A tyrosine on a helix of the target, a bacterial MoaD/ThiS family protein, stood out at the binding site, where framework and CDR side chains of a 113-residue nanobody gathered around it. All structures and binding effects described here were computed, and none was measured.

Target sequence: MDPGTHITVQVPGPLRAYCAGARELSVSAANVQAALLDLERRYPTLYAGVCHETGAVRRHINLFVNSNNVRDLQGVDTPLAPGDVLIILPSVSGG

Starting nanobody: QVQLVESGGGLVQPGRSLRLSCAASGYTLSDEAVAWYRQAPGKQRELVASITSRGLTQYADSVKGRFTISRDNGKNTVYLQMNSLKPEDTAVYYCNVVMYEYWGQGTQVTVSS

Backbone model:
Amino acid sequence: MDPGTHITVQVPGPLRAYCAGARELSVSAANVQAALLDLERRYPTLYAGVCHETGAVRRHINLFVNSNNVRDLQGVDTPLAPGDVLIILPSVSGG
Amino acid sequence: QVQLVESGGGLVQPGRSLRLSCAASGYTLSDEAVAWYRQAPGKQRELVASITSRGLTQYADSVKGRFTISRDNGKNTVYLQMNSLKPEDTAVYYCNVVMYEYWGQGTQVTVSS
């Protein structure tokens, strides 16, 4: 892991209450899994809205790295480069 | 269908205690983070406390040291112990599964002389 890899996490509205209202968080992480573990340490309830306690991403949550869904990449092993944006997006409720 | 039922509210004097319950049916809470919110008339709903499936808790600054959230997975229930109640705590209290849109009708808490 390269602890100097700084990326931005964009937090969806429903989760912002769990990180003091922040829309974005600065995270140092070399891959998506490391970014999620950093969130678990700092904001455990935010993390719980994204992942099960097993570490698996919840079915109704989409994670994007620079516009690509991680399901189309390496999942939580997807590498992150400096300046990357990790976007957390819930599935839209059906209407 | 998932239902969340809040209970335990009431009218109490300042300084007293209440314990709220959030019981779920049609859904197992044991893998979920659950939060308590409150909404006073004319105000936005605000986060009060949350608890993860591992038992990690967070609290709003206005309730730290007075409120305690807990869970009993065997009863599929989450609790909010509210001590040292103040008139400012008057609101309808709701529980919610984090990131889901499952809301109940809430339970009224009124703290008044």
């Amino acid at each position: 892991m390269d602890p100097g890899t700084h990326i931005t996490v964009q937090v969806p509205g429903p989760l912002r209450a769990y990180c003091a209202g922040a829309r974005e968080l600065s995270v140092s992480a070399a891959n998506v899994q490391a970014a999620l573990l950093d969130l678990e340490r700092r904001y455990p309830t935010l993390y719980a809205g994204v992942c099960h306690e097993t570490g698996a991403v919840r079915r109704h949550i989409n994670l994007f790295v620079n516009s690509n869904n991680v399901r189309d990449l390496q999942g939580v092993d997807t590498p992150l480069a400096p300046g990357d944006v990790l976007i957390i997006l819930p599935s839209v409720s059906g209407g | 269908q998932v239902q969340l039922v809040e209970s335990g509210g009431g009218l109490v004097q300042p300084g007293r205690s209440l314990r709220l319950s959030c019981a779920a049916s049609g859904y197992t809470l044991s893998d979920e983070a659950v939060a308590w919110y409150r909404q006073a008339p004319g105000k936005q709903r605000e986060l009060v406390a949350s608890i993860t499936s591992r038992g990690l808790t967070q609290y709003a600054d206005s309730v730290k040291g007075r409120f305690t959230i807990s869970r009993d997975n065997g009863k599929n229930t989450v609790y909010l112990q509210m001590n040292s109640l103040k008139p400012e705590d008057t609101a309808v209290y709701y529980c919610n599964v984090v990131m889901y849109e499952y809301w109940g009708q809430g339970t009224q808490v009124t703290v008044s002389s």

Numbering runs sequentially along each chain, without an antibody scheme. In the starting model that tyrosine, target Tyr18, met binder Ala35, Tyr37, Leu47 and Val98. CDR2 lay along the target from Glu40 to Glu53, CDR1 reached target His52 and Arg58, and CDR3 touched target Gly49 and His60. A script chose the substitutions, and each trial was built on and compared with the incumbent, the best design up to that point.

## Trial 1: position 53

With histidine swapped in for Ser53 in CDR2, the nanobody ended up a stronger predicted binder. Serine had hydrogen-bonded to target Glu53. Histidine instead rested against target Ala48, His52 and Glu53 and bonded to the backbone of Cys51. A ring offering both surface and polar nitrogens probably suited this junction of helix and loop. The variant became the incumbent.

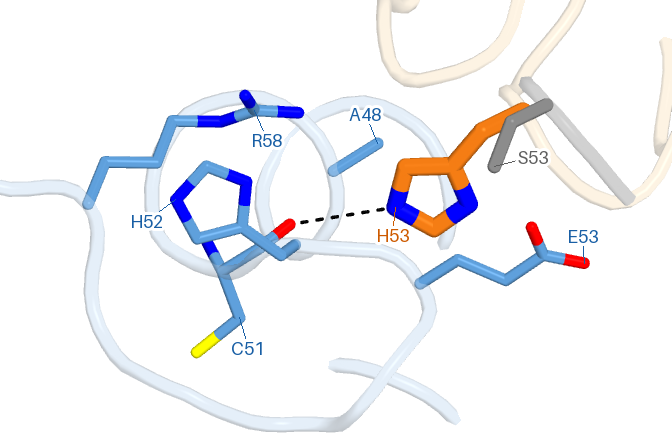
Histidine (orange) in place of binder Ser53 (gray), with target Ala48, Cys51, His52 and Glu53 in blue. These views use one predicted model apiece and draw its polar contacts as dashes; a bond that most other predictions lack is treated as absent in the text.

## Trial 2: position 99

The variant with serine in place of Met99 in CDR3 had a far tighter predicted grip. Methionine had touched target Leu15, Gly49 and Pro90. Serine sat against target Gly49 and Arg58, and its backbone hydrogen-bonded to His60. Binder Tyr100 also engaged target His60, and binder Glu101 reached target Pro14. The smaller side chain may have let the whole loop settle closer. Ser99 was carried forward.

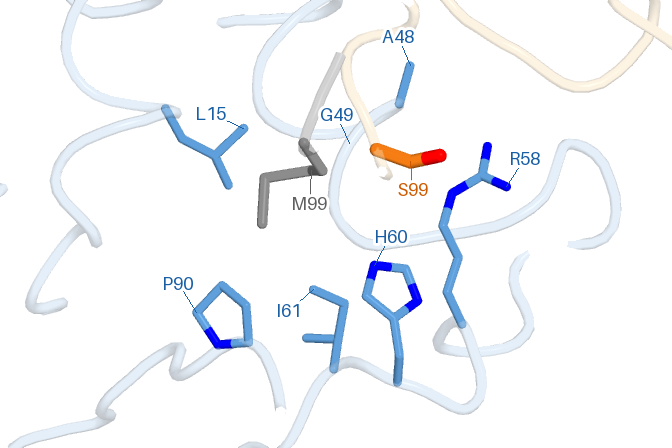
Serine in place of binder Met99, with target Leu15, Gly49, Arg58, His60 and Pro90.

## Trial 3: positions 50 and 100

Following substitution of proline for Ser50 in CDR2 and phenylalanine for Tyr100 in CDR3, the complex showed greatly impaired predicted binding. Proline touched target Thr45 without serine's hydrogen bond. Phenylalanine only grazed target His60, which tyrosine had both bonded to and leaned on. Each substitution removed a hydroxyl, and proline may also have strained the backbone, but their shares of the loss could not be separated.

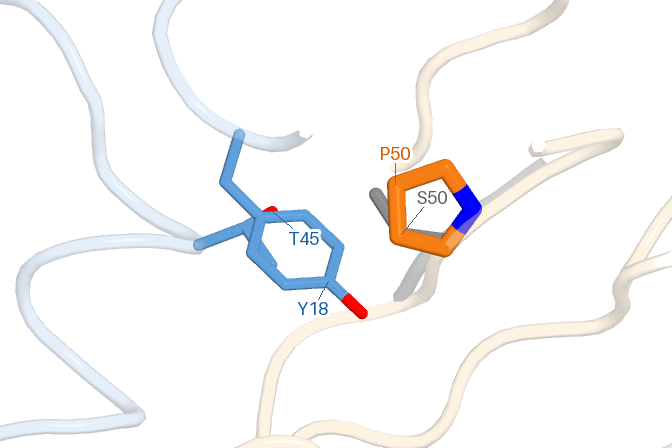
Proline in place of binder Ser50, with target Tyr18 and Thr45.

## Trial 4: positions 53 and 58

With serine in place of His53 and glutamate in place of Gln58, both in CDR2, the nanobody was predicted to bind much like the incumbent. Serine traded histidine's broad contacts for a hydrogen bond to target Glu53, and binder Arg54 lost its salt bridge to target Glu40. Glutamate hydrogen-bonded to target Thr45, which glutamine had only brushed. A loss and a gain may have cancelled. The incumbent stayed.

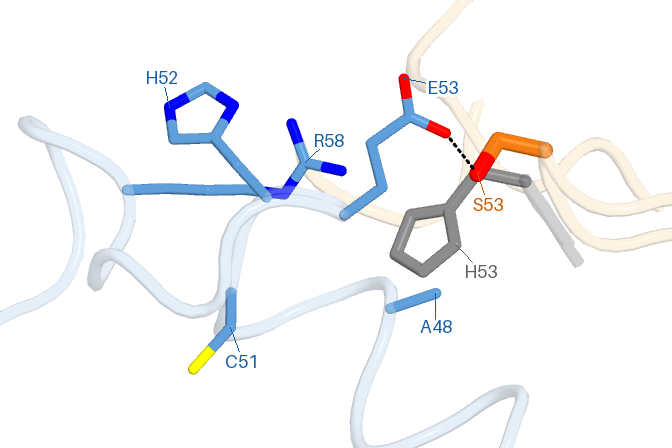
Serine in place of binder His53, with target Ala48, Cys51, His52 and Glu53.

## Trial 5: position 99

The modelled grip of the variant with tyrosine in place of Ser99 was far looser than before. Serine had fitted against target Gly49 and Arg58, whereas the variant could not be placed reliably, leaving no new contacts to interpret. Together with the methionine result, this suggested little room for bulk at this point in CDR3.

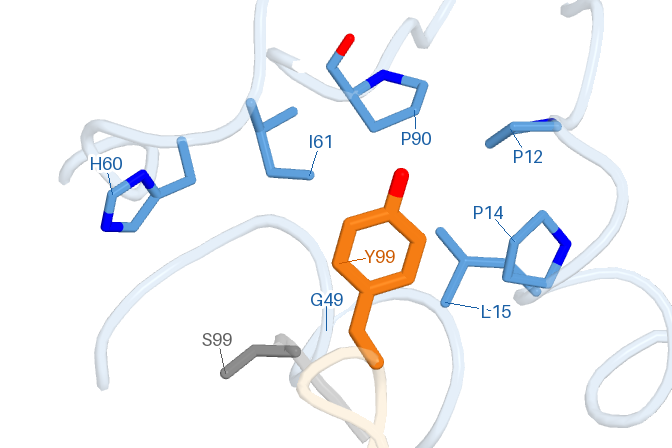
Tyrosine in place of binder Ser99, with target Pro14, Leu15, Gly49, His60 and Pro90.

## Trial 6: position 31

With glutamate in place of Asp31 in CDR1, the complex showed impaired computed binding. Aspartate had hydrogen-bonded to target His52 and the backbone of Glu53, despite the latter's nearby negative charge. Glutamate kept only the bond from its own backbone to target Arg58, and binder His53 lost its bond to target Cys51. Since the charge was unchanged, the extra length probably misplaced the carboxylate.

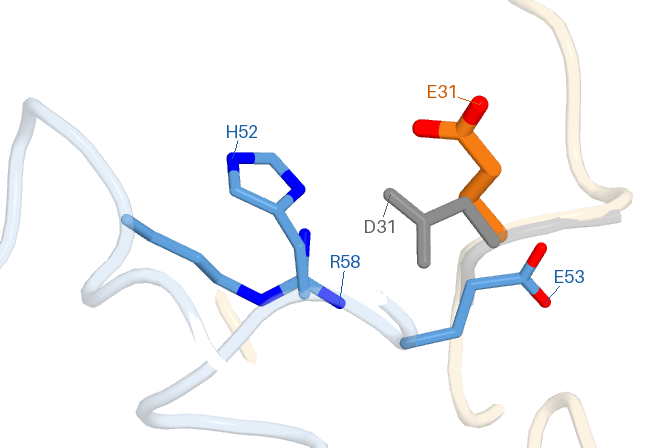
Glutamate in place of binder Asp31, with target His52, Glu53 and Arg58.

## Trial 7: position 50

Swapping in arginine for Ser50 left a far weaker predicted binder. Serine had hydrogen-bonded to target Thr45, and the arginine variant gave no trustworthy arrangement of the complex. A long, charged side chain probably could not be housed where a small hydroxyl already reached the target's helix.

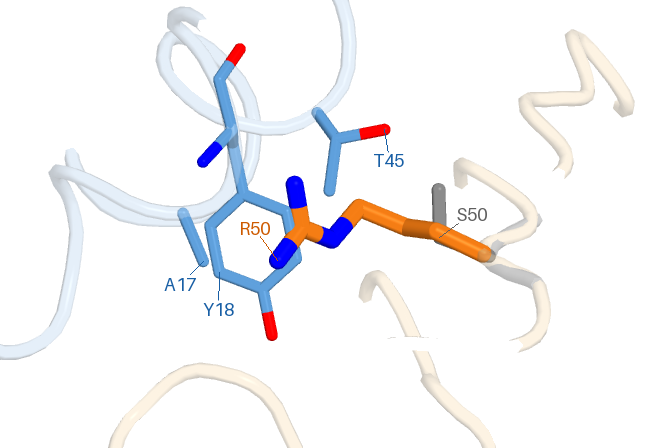
Arginine in place of binder Ser50, laid onto the earlier design's pose, with target Ala17, Tyr18 and Thr45.

## Trial 8: position 54

The variant with asparagine in place of Arg54 in CDR2 had a looser predicted grip. Arginine had formed a salt bridge with target Glu40 and a hydrogen bond to the backbone of target Glu53. Asparagine made no lasting contact, and binder His53 let go of target Ala48 and Cys51. This acidic patch appeared to call for arginine's reach and positive charge.

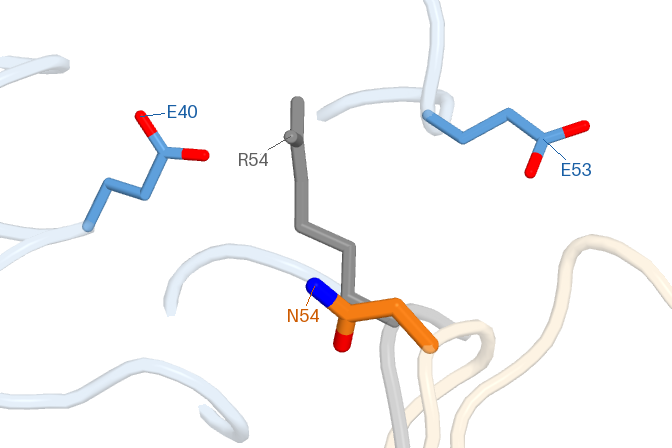
Asparagine in place of binder Arg54, with target Glu40 and Glu53.

## Trial 9: position 35

Following substitution of valine for Ala35 in CDR1, the complex showed severely impaired modelled binding. Alanine's methyl group had lain against target Tyr18, and with valine the binding geometry became uncertain. A larger nonpolar group can improve contact with an aromatic ring, but here the fit was probably already too close for a branched side chain.

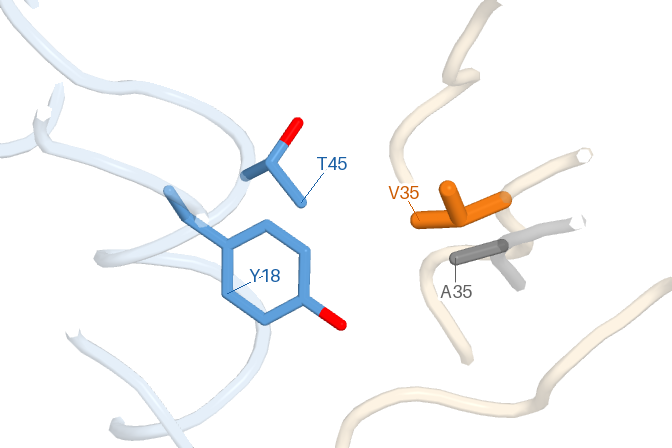
Valine in place of binder Ala35, with target Tyr18 and Thr45.

## Trial 10: positions 99 and 100

With alanine in place of Ser99 and tryptophan in place of Tyr100, the nanobody ended up about level with the incumbent in predicted binding. Alanine reproduced serine's contacts with target Gly49, Arg58 and His60, suggesting that smallness mattered more than the hydroxyl. Tryptophan lay against target His60 without tyrosine's hydrogen bond, its broader ring perhaps compensating. Neither substitution was kept.

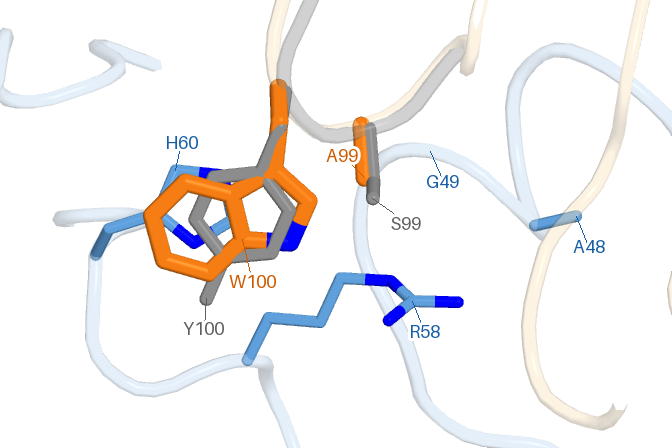
Alanine and tryptophan in place of binder Ser99 and Tyr100, with target Gly49, Arg58 and His60.

## Trial 11: position 53

The computed grip of the variant with leucine in place of His53 was far looser. Leucine still touched target Glu53 but lacked histidine's contact with target Ala48 and its hydrogen bond to the Cys51 backbone. Bulk alone seemed insufficient, perhaps because a branched hydrocarbon offered nothing to the polar groups of this target loop.

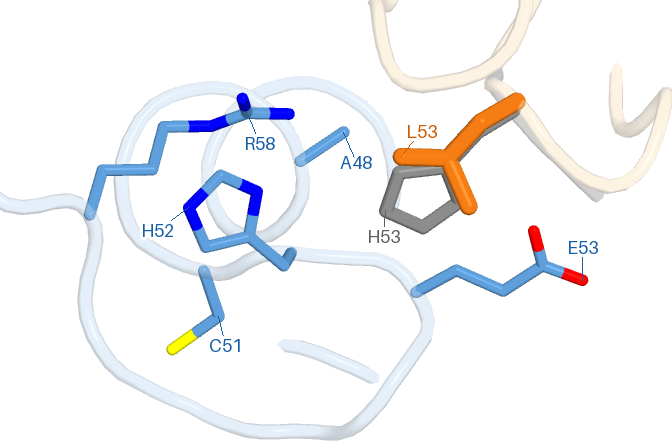
Leucine in place of binder His53, with target Ala48, Cys51, His52 and Glu53.

## Trial 12: position 52

With lysine in place of Thr52 in CDR2, the complex showed greatly impaired predicted binding. Threonine had nestled against target Pro44 and Thr45, while the lysine variant had no dependable placement. Close contact with this uncharged part of the helix probably left neither space for a long chain nor a partner for its charge.

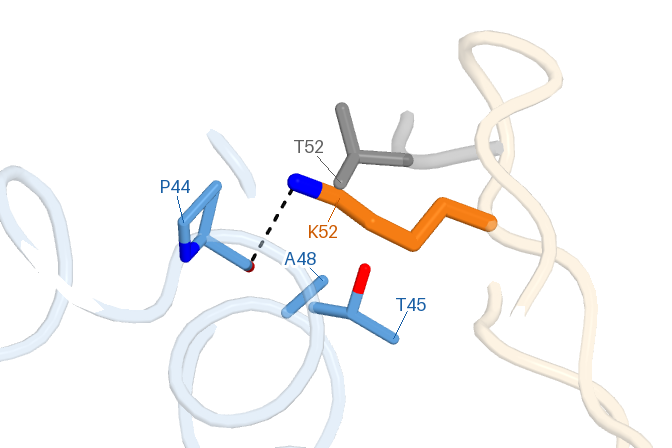
Lysine in place of binder Thr52, with target Pro44, Thr45 and Ala48.

## Trial 13: positions 99 and 100

Swapping in threonine for Ser99 and serine for Tyr100 gave a far weaker predicted binder. Threonine touched target Leu15 and added hydrogen bonds to target His60 and the Gly49 backbone. Serine at 100 found no stable partner, however, and binder Glu101 left target Pro14. Loss of the aromatic ring against His60 was a plausible cause, although neither substitution was tested alone.

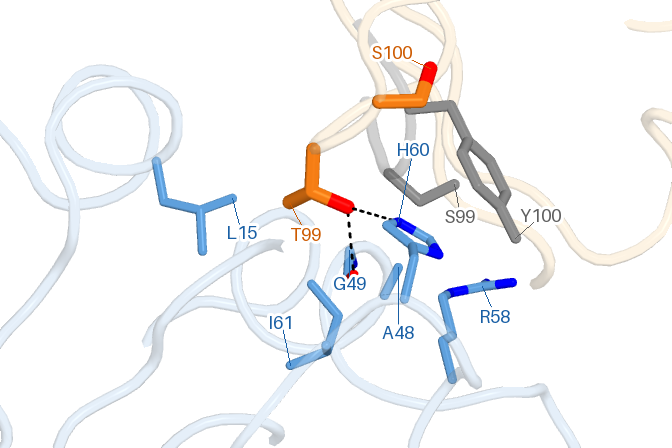
Threonine and serine in place of binder Ser99 and Tyr100, with target Leu15, Gly49, Arg58 and His60.

## Trial 14: position 31

The variant with tryptophan in place of Asp31 had a looser modelled grip. Tryptophan leaned on target Glu53 but gave up aspartate's hydrogen bonds to target His52, Glu53 and Arg58. Binder His53 and Tyr100 also lost their hydrogen bonds to the target. Removing the like charge beside Glu53 apparently did not repay the disruption of this polar network.

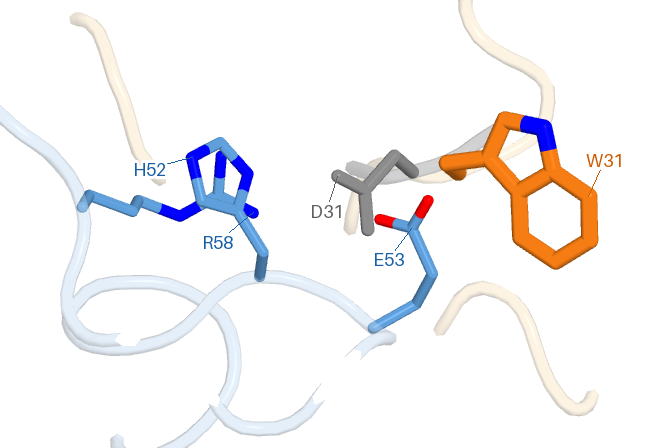
Tryptophan in place of binder Asp31, with target His52, Glu53 and Arg58.

## Trial 15: positions 56 and 58

Following substitution of arginine for Leu56 and glutamate for Gln58 in CDR2, the complex showed improved predicted binding. Arginine kept leucine's contact with target Pro44 and added a salt bridge to target Glu40 and hydrogen bonds to the Glu40 and Arg41 backbone. Where glutamine had only skimmed the surface, glutamate rested on target Pro44 and bonded to the side chain and backbone of Thr45. Binder His53 and Arg54 also gained contact with target Tyr47. Both substitutions may have helped secure CDR2 along the helix, and the pair entered the incumbent together.

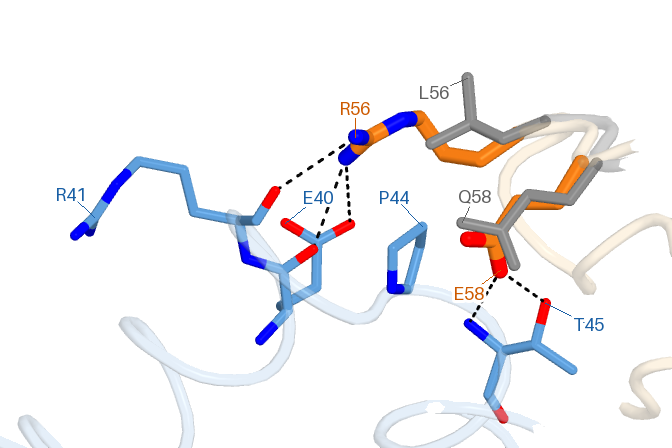
Arginine and glutamate in place of binder Leu56 and Gln58, with target Glu40, Arg41, Pro44 and Thr45.

## Trial 16: position 53

With serine in place of His53, this time alone, the nanobody ended up a weaker predicted binder. Histidine had touched target Tyr47, Ala48, His52 and Glu53 and bonded to the loop's backbone. Serine offered only a hydrogen bond to Glu53, and binder Arg54 again lost its salt bridge. This agreed with trial 1 and suggested that binder Glu58 had offset a similar loss in trial 4.

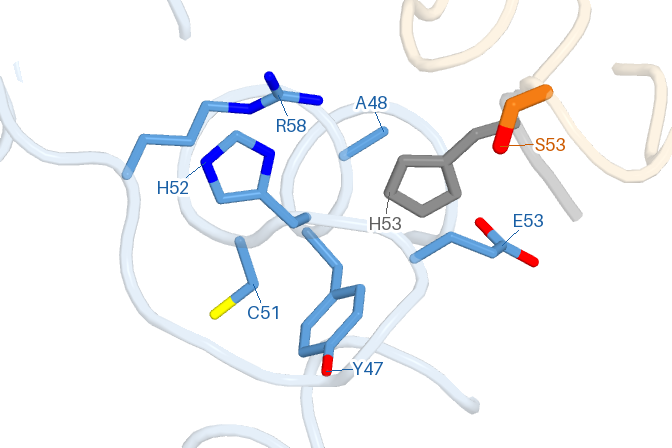
Serine in place of binder His53, with target Tyr47, Ala48, Cys51, His52 and Glu53.

## Trial 17: position 50

The predicted grip of the variant with aspartate in place of Ser50 was far looser. Aspartate touched and hydrogen-bonded to target Thr45 as serine had, so the local contacts did not explain the result. The nanobody shifted, however, taking binder His53 and Arg54 off target Tyr47 and breaking the bond to target Cys51. The cost of burying a charge may have been responsible.

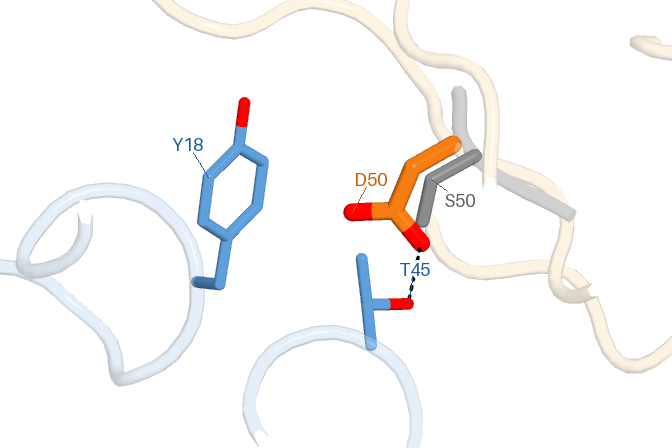
Aspartate in place of binder Ser50, with target Tyr18 and Thr45.

## Trial 18: position 52

With serine in place of Thr52, the complex showed impaired computed binding. Threonine had touched target Pro44, Thr45 and Ala48, whereas serine reached only Pro44. New contacts of binder Ala33 with target Thr45 and binder Leu47 with target Ala17 did not make up the difference. Threonine's methyl group probably filled a small gap against the helix.

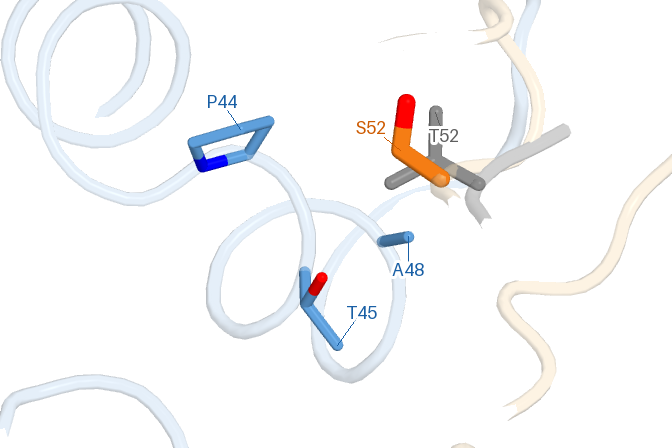
Serine in place of binder Thr52, with target Pro44, Thr45 and Ala48.

## The resulting design

The best design was the incumbent from trial 15, with histidine in place of Ser53, arginine in place of Leu56, glutamate in place of Gln58 and serine in place of Met99. Its interface was modelled with confidence, and its predicted binding was far better than that of the starting nanobody.

Final sequence: QVQLVESGGGLVQPGRSLRLSCAASGYTLSDEAVAWYRQAPGKQRELVASITHRGRTEYADSVKGRFTISRDNGKNTVYLQMNSLKPEDTAVYYCNVVSYEYWGQGTQVTVSS

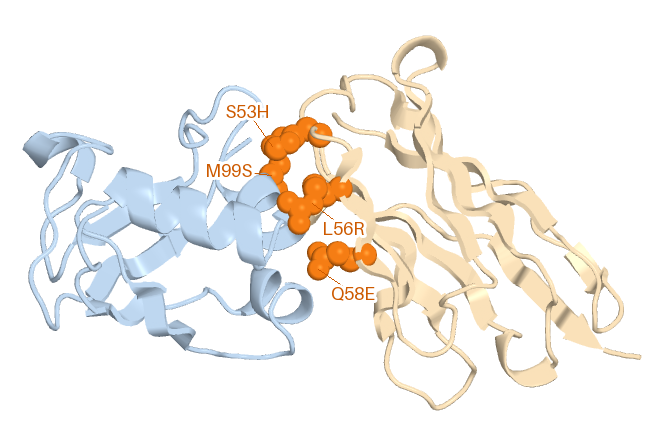
The whole final complex, with the target pale blue, the binder pale orange and the side chains that differ from the start as orange spheres.

## What the target wanted from a binder

The predictions favored a CDR2 fitted closely to the target from Glu40 to Glu53. On the binder, that meant a small, neutral hydroxyl at 50, threonine at 52, and a polar ring at 53 able to bond to the target's backbone. They also favored arginine at 54 facing target Glu40, and the pairing of binder Arg56 and Glu58 against target Glu40, Pro44 and Thr45.

Elsewhere on the binder, they favored short aspartate at 31 beside target His52, alanine at 35 against target Tyr18, and a small residue at 99 followed by an aromatic one against target His60. Serine with tyrosine and alanine with tryptophan served about equally there. Binder Glu32 paired with target Arg58, and binder Tyr37, Leu47, Asn96 and Val98 surrounded Tyr18, but these positions were never varied.

The models disfavored added bulk at binder positions 35 and 99, charged side chains at 50 and 52, leucine at 53, larger residues at 31, and shorter ones at 52, 53 and 54.